A phenylalanine sits on a loop of YceI, a polyisoprenoid-binding protein from Streptoalloteichus, and a 66-residue minibinder gathers several side chains around its ring. Every structure and binding verdict here comes from prediction, with nothing measured at the bench.

The target: MTTDSLPTTASTTPAPGRWVVDPTHSSVEFVVRHLFSRMRGRFNDYEGVVVIDEDPSRSTVEAVVRTGSVDTAIAARDEHLRGEEFLQADQFPEMRFRSTGVRLTGDDRGEIDGELEIRGVTRTVTLTVEHLGTAGDPWGGTKACLSAYTEIDREEFGVSGNSPLPAGGLLVGRTVRIELNVELTQEA

The starting binder: MTIEERKEKILEAVERAYEEAKAAGNKEREFILFWLIALIQDGGDDYTWKDDDLDMLERLLEAVKQ

Backbone model:
Amino acid sequence: MTTDSLPTTASTTPAPGRWVVDPTHSSVEFVVRHLFSRMRGRFNDYEGVVVIDEDPSRSTVEAVVRTGSVDTAIAARDEHLRGEEFLQADQFPEMRFRSTGVRLTGDDRGEIDGELEIRGVTRTVTLTVEHLGTAGDPWGGTKACLSAYTEIDREEFGVSGNSPLPAGGLLVGRTVRIELNVELTQEA
Amino acid sequence: MTIEERKEKILEAVERAYEEAKAAGNKEREFILFWLIALIQDGGDDYTWKDDDLDMLERLLEAVKQ
Repeated sequence: MTTDSLPTTASTTPAPGRWVVDPTHSSVEFVVRHLFSRMRGRFNDYEGVVVIDEDPSRSTVEAVVRTGSVDTAIAARDEHLRGEEFLQADQFPEMRFRSTGVRLTGDDRGEIDGELEIRGVTRTVTLTVEHLGTAGDPWGGTKACLSAYTEIDREEFGVSGNSPLPAGGLLVGRTVRIELNVELTQEA
Repeated sequence: MTIEERKEKILEAVERAYEEAKAAGNKEREFILFWLIALIQDGGDDYTWKDDDLDMLERLLEAVKQ
């Protein structure tokens, strides 16, 4: 009767409702091979909404990323990536994602199928998602943290800047790993 | 010569070849050489450079100039 264990009290799942990406605590990153190394970049301007249904498999996701916000920490490279051999950001100012299906694959794990549009080309992709936690925050809201990733072939979207190497192979990899770490805030 | 000293010398050579490709209007060489400059400036994702990497860059630069 006198021995206490202090319970950890936090929500372990996001409640049904509309959840909005908090860009100040989130990241949209990409990784692609460049010769023997990897180029890592991010997009700094994006929005996203997750609508969680009482049946989690019926939840939906929509997101928009502004292509002009690409950031690899080298300004000249960023300008090149905004150019016509890559994102062509003046003509295609946004990349868009809209989910078409959700599957739970385990506790706190799932897959999201959706349509990804880059450079005016739409392809179906599958995001692998992990729910990292949901809790009230000190400022009175509720936050949910998720990580997600997928891989794409950038040439399928026309993001085809490259050069063959004299000894064979390509200067820049075709496979782009997309890594998402998002904090969602529940809307009232 | 240290890795960093080799990188600096290779960067200078790549930059010279890049300016020559621009002046010649050789877009294919310009593209490769631009990205080599970016690679050297970035250093990659937590990648520690080795002499073999620099050897590869030197061979690539020579092949591009042909």

That phenylalanine is the target's F36, and it meets the binder's second helix, third helix and the loop between them. The second helix also lies against the target's helical R77 and H80. Each round makes one or more substitutions in the working design, the best binder so far.

## Round 1: Position 46

What does D46→G do in the binder's loop, where the aspartate has no steady contact with the target?

The substitution is predicted to be beneficial and joins the working design. Glycine makes no steady contact either, so the interface offers no explanation. Its flexibility may help the loop settle.

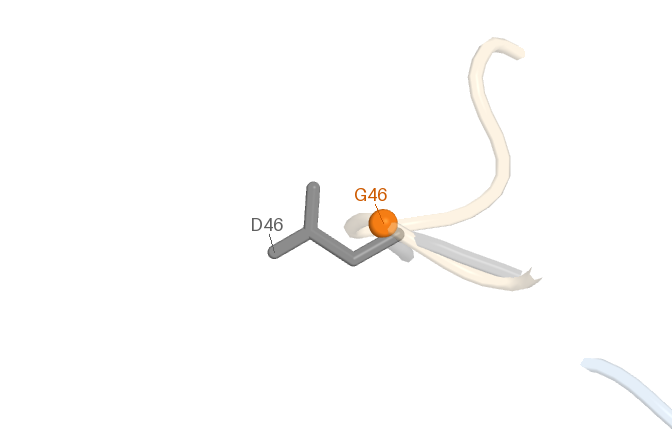
D46→G, with no target residue close enough to draw; close-ups show old side chains in gray, new ones in orange and target residues in blue. These views use one predicted model apiece and draw its polar contacts as dashes; the text goes by what most predictions agree on, which may be fewer bonds.

## Round 2: Along the second helix

How does the binder take F34→L, L36→G and A38→I together? Its F34 rests on the target's A76, R77 and H80. Its L36 grazes the target's L35 and L171, and its A38 grazes I74 and R77.

The variant comes out far behind in the prediction, with no reliable bound arrangement to inspect. Losing an aromatic face could hurt, as could putting glycine in a helix, but the effects cannot be separated.

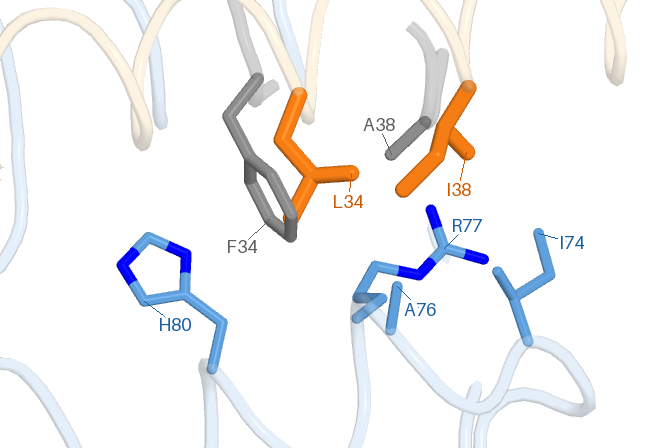
F34→L and A38→I beside the target's I74, A76, R77 and H80.

## Round 3: A loop glycine

What follows from G44→Q, at a binder glycine that brushes the target's S37 and R38?

This is a poorer predicted binder, and glycine stays. Glutamine finds no steady partner, and the binder's neighboring D45 stops packing against the target's R40. In this sequence, the larger residue may shift the loop without adding anything in return.

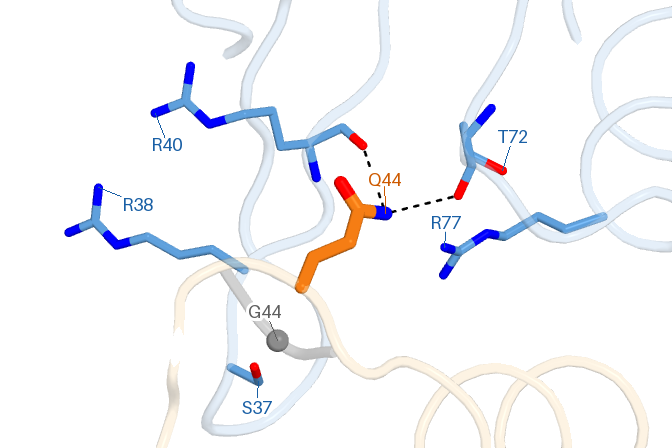
G44→Q near the target's S37, R38 and R40.

## Round 4: Positions 38, 49 and 56

What about A38→M, W49→F and M56→E? The binder's A38 only skims the target's I74 and R77, W49 leans on the target's F36, and M56 lies against L35 and F36.

The combination comes out ahead in the prediction, and all three enter the working design. M38 now packs against the target's I74 and R77, F49 keeps the contact with F36, and E56 just grazes that ring. Methionine plausibly fills space that alanine leaves empty, though no substitution can be credited alone.

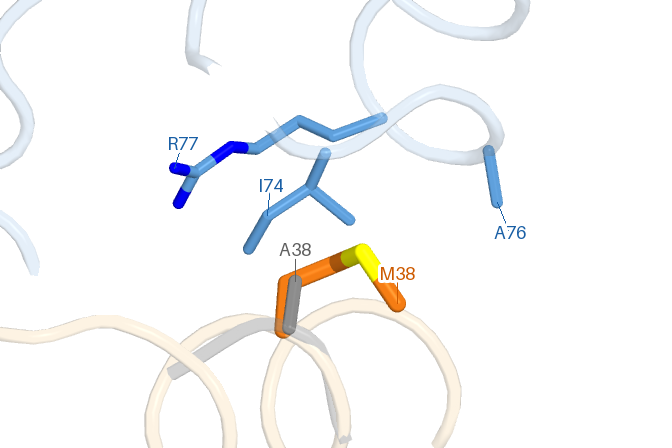
A38→M with the target's I74, A76 and R77.

## Round 5: Positions 31, 39 and 44

How do F31→V, L39→H and G44→Q fare? The binder's F31 nestles among the target's H80, E85, F86, G161 to S163 and L171. L39 covers the target's H34, L35 and F36, while G44 brushes S37 and R38.

The set is predicted to be strongly deleterious. V31 barely reaches the target's S163, and Q44 has no steady contact. H39 keeps leucine's partners and adds a hydrogen bond to the backbone of the target's H34, but the binder's W35 loses its hydrogen bond to H80. The vacated space at 31 is a likely contributor, alongside a glutamine that already did poorly alone.

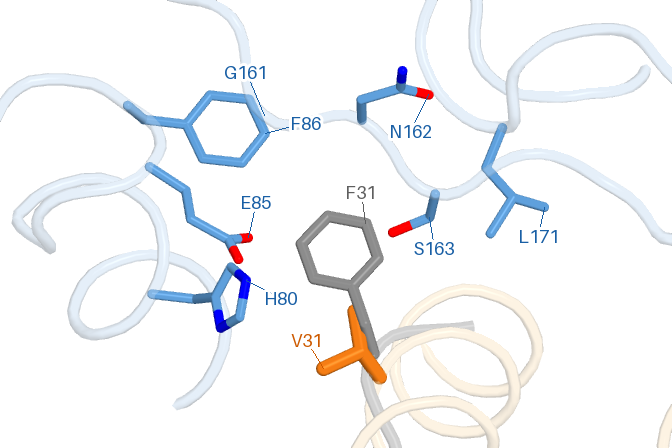
F31→V amid the target's H80, E85, F86, S163 and L171.

## Round 6: The second helix's tryptophan

What happens with W35→N? This binder tryptophan touches the target's H34, M39, R77, H80, L81, F86, L171 and V172, and hydrogen-bonds to H80 and, through a backbone interaction, to H34.

The result is a much poorer predicted binder. Asparagine retains only packing with the target's H34 and L171, and the hydrogen bonds disappear. A small polar group probably cannot replace an indole, which offers both a broad nonpolar surface and a hydrogen-bond donor.

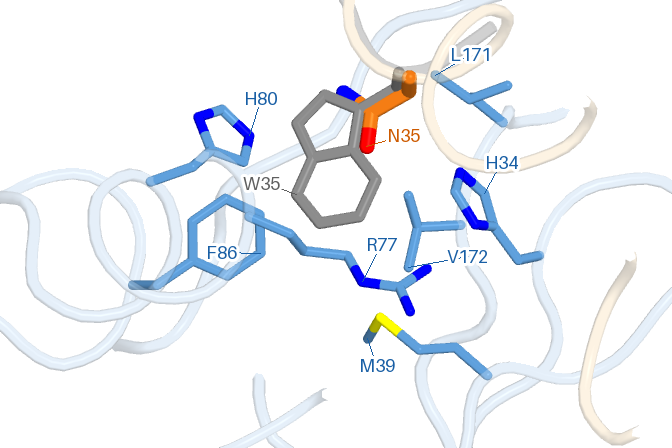
W35→N among the target's H34, M39, H80, F86 and V172.

## Round 7: Moving aromatics around

Where do F31→W, Y47→E and D53→W lead? The binder's F31 occupies its niche by the target's H80, E85 and F86. Y47 packs on the target's F36 and S37, and D53 on F36.

The variant falls behind in the prediction. W31 keeps the old partners and hydrogen-bonds to the target's E85, and W53 still meets F36. However, E47 loses steady contact, the binder's W35 parts from the target's V172, and D45 no longer packs on R40. These losses may outweigh the new bond.

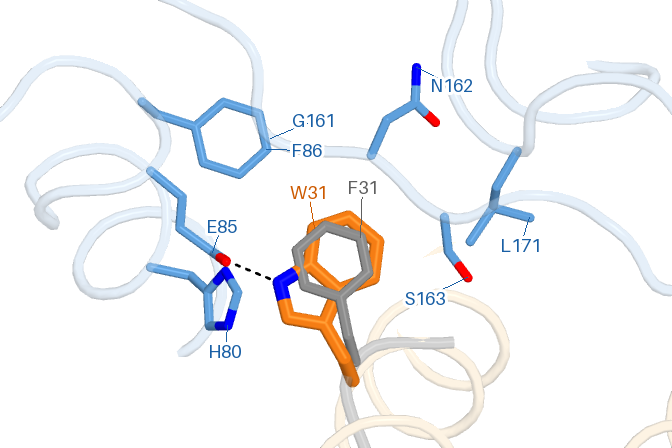
F31→W with the target's H80, E85, F86 and S163.

## Round 8: Branched side chains

What comes of I32→V, D42→I and L60→I? The binder's I32 sits on the target's S163 and L171, D42 forms a salt bridge with R77, and L60 contacts L35, L165 and P166.

Together they are predicted to be deleterious. V32 barely reaches its partners, I42 trades the salt bridge for packing on the target's I74, and I60 keeps leucine's contacts. Either the lost charge pair or the shorter reach at 32 could be responsible.

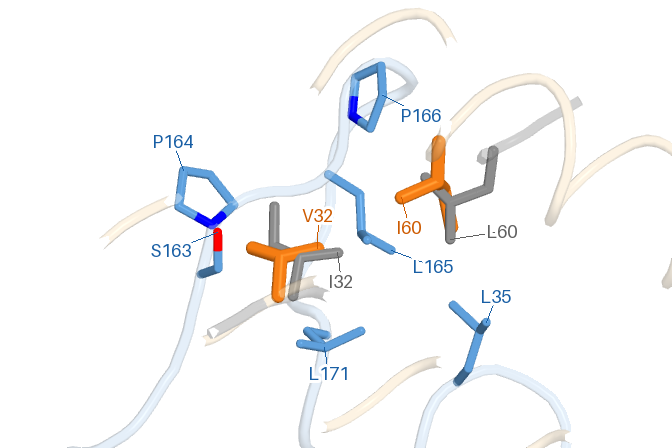
L60→I and I32→V near the target's L35, S163, L165, P166 and L171.

## Round 9: Position 41

Does Q41→L matter, at a spot on the binder's second helix that skims the target's I74?

It is predicted to be neutral, and the working design keeps glutamine. Leucine makes the same glancing contact, apparently too slight for the added hydrophobicity to count.

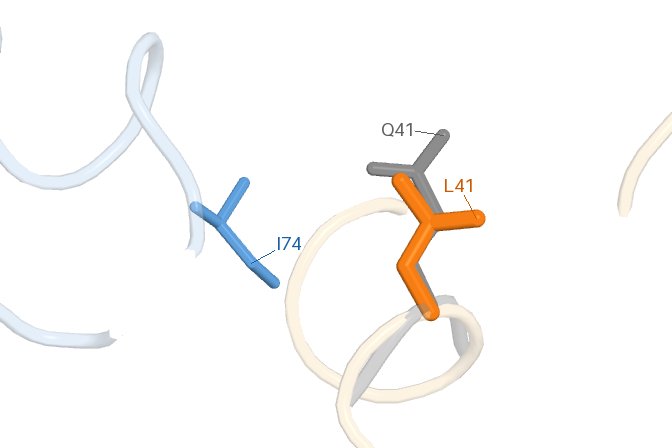
Q41→L next to the target's I74.

## Round 10: Positions 34, 36 and 44

How does the prediction respond to F34→M, L36→I and G44→D? The binder's F34 lies on the target's A76, R77 and H80. Its L36 lightly touches the target's L35 and L171, and its G44 brushes S37 and R38.

This variant lands far behind. M34 only grazes the target's A76 and H80, I36 and D44 make marginal contacts, and the binder's D45 stops packing on the target's R40. A flat ring may suit position 34 better than an aliphatic chain, although both rounds that replace it also change position 36.

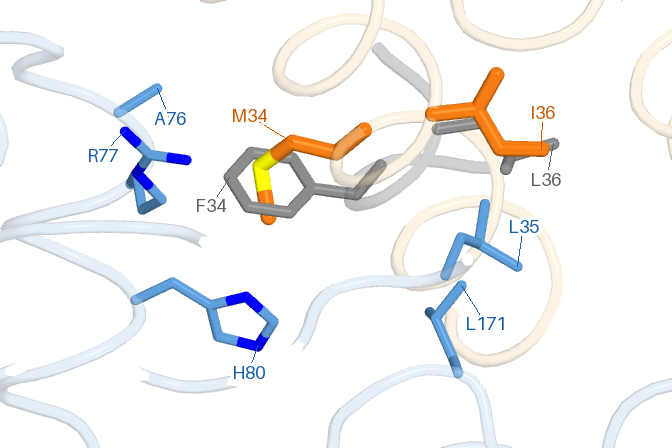
F34→M and L36→I beside the target's L35, A76, R77, H80 and L171.

## Round 11: Position 57

What is the effect of L57→F, where a leucine on the binder's third helix packs against the target's F36?

Phenylalanine makes a far poorer predicted binder. It still touches the target's F36, but the binder's L39 loses that ring, W35 loses V172 and M38 loses I74. Despite new contacts from the binder's D42 and E56, the extra bulk seems to push the second helix out of place.

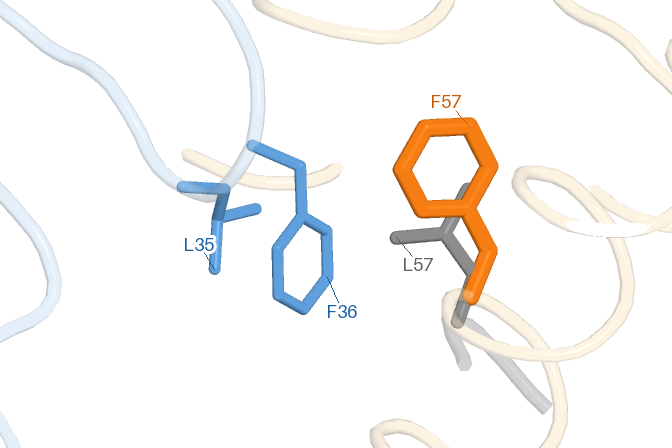
L57→F by the target's L35 and F36.

## Round 12: A methionine and two tyrosines

What do F31→M, L57→Y and A63→Y bring? The binder's F31 sits by the target's H80, E85 and F86, L57 touches F36, and A63 rests on P166.

The trio is predicted to be severely deleterious, and the model cannot place the binder with confidence. Another large ring at 57 fits the crowding suggested by round 11, but the other substitutions may share the blame.

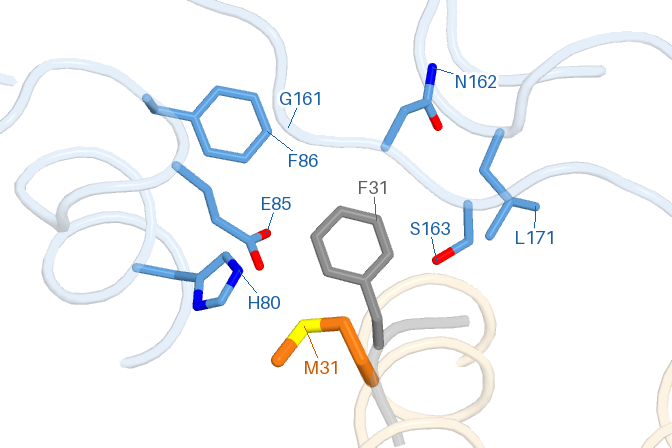
F31→M with the target's H80, E85, F86 and L171.

## Round 13: Across all three helices

How about E8→Q, I32→L and L57→V? The binder's E8 has no steady target contact, I32 lies on the target's S163 and L171, and L57 on F36.

This is a better predicted binder, and it becomes the working design. Q8 remains off the interface, L32 keeps only the target's S163, and V57 still packs on F36. The binder's E56 gains contact with the target's L35. A smaller residue at 57 may let the third helix settle, though its contribution is not isolated.

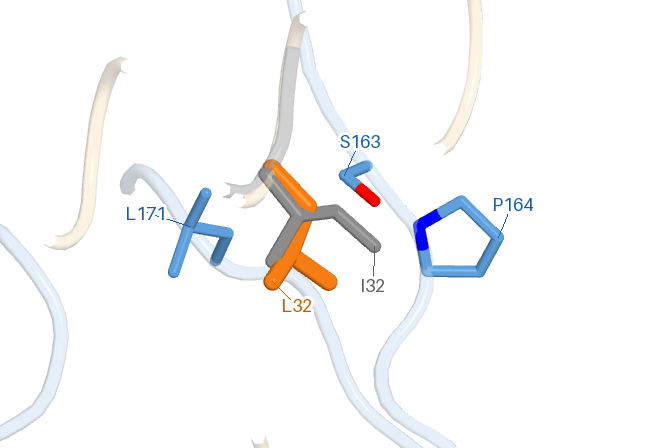
I32→L near the target's S163, P164 and L171.

## Round 14: Positions 15, 44 and 45

What results from E15→Q, G44→Q and D45→S? The binder's E15 makes no steady contact, G44 brushes the target's S37 and R38, and D45 forms a salt bridge with R40.

The prediction is about level, so the working design stands. Q15 stays clear of the target. S45 gives up the salt bridge, while Q44 now hydrogen-bonds to the backbone of the target's R40, perhaps compensating. Given round 3, glutamine's effect here seems to depend on the surrounding sequence.

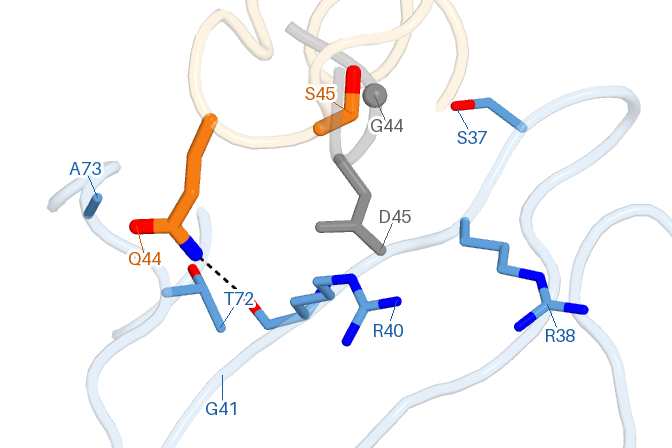
G44→Q and D45→S near the target's S37, R38 and R40, with the old binder overlaid on the new pose.

## Round 15: Positions 39, 53 and 63

How do L39→F, D53→N and A63→T perform? The binder's L39 covers the target's H34, L35 and F36, D53 touches F36, and A63 meets P166.

They come out behind in the prediction. F39 and T63 keep their predecessors' partners, but N53 barely reaches the target's F36. The binder's loop gains backbone hydrogen bonds to the target's S37 and R38, while F49 leaves F36, and E56 and L60 leave L35. The larger ring at 39 may be displacing its neighbors.

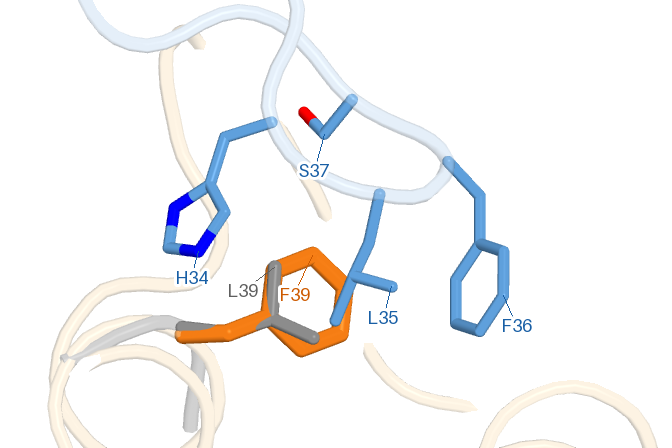
L39→F against the target's H34, L35, F36 and S37.

## The resulting binder

The best design comes from round 13 and carries E8→Q, I32→L, A38→M, D46→G, W49→F, M56→E and L57→V. It is a far better predicted binder than the start, with a confidently modelled interface.

Its sequence: MTIEERKQKILEAVERAYEEAKAAGNKEREFLLFWLIMLIQDGGDGYTFKDDDLDEVERLLEAVKQ

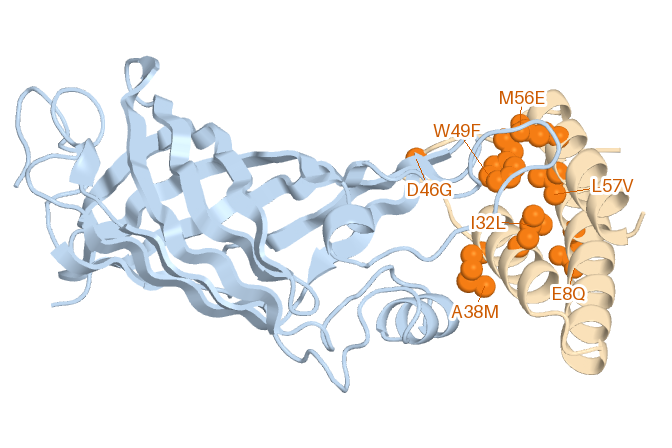
The final complex, with the target pale blue, the binder pale orange and side chains that differ from the start as orange spheres.

## What this target wants

The predictions favor an aromatic cluster on the binder's second helix. The clearest case is W35, which reaches among the target's M39, L81, F86 and V172 and hydrogen-bonds to H80. Phenylalanines at 31 and 34 flank it, and methionine at 38 adds packing on the target's R77, though these were only changed alongside other positions.

Around the target's L35 and F36, the predictions favor moderate bulk: leucine at binder positions 39 and 60 and valine at 57, with aromatic rings supplied by loop positions 47 and 49. That loop does best with glycine at 46, and keeps D42 and D45 opposite the target's R77 and R40, although the D45 bridge appears replaceable.

The predictions argue against shrinking the binder's aromatic cluster, putting a large ring at 57, or accepting a new hydrogen bond at the cost of established packing.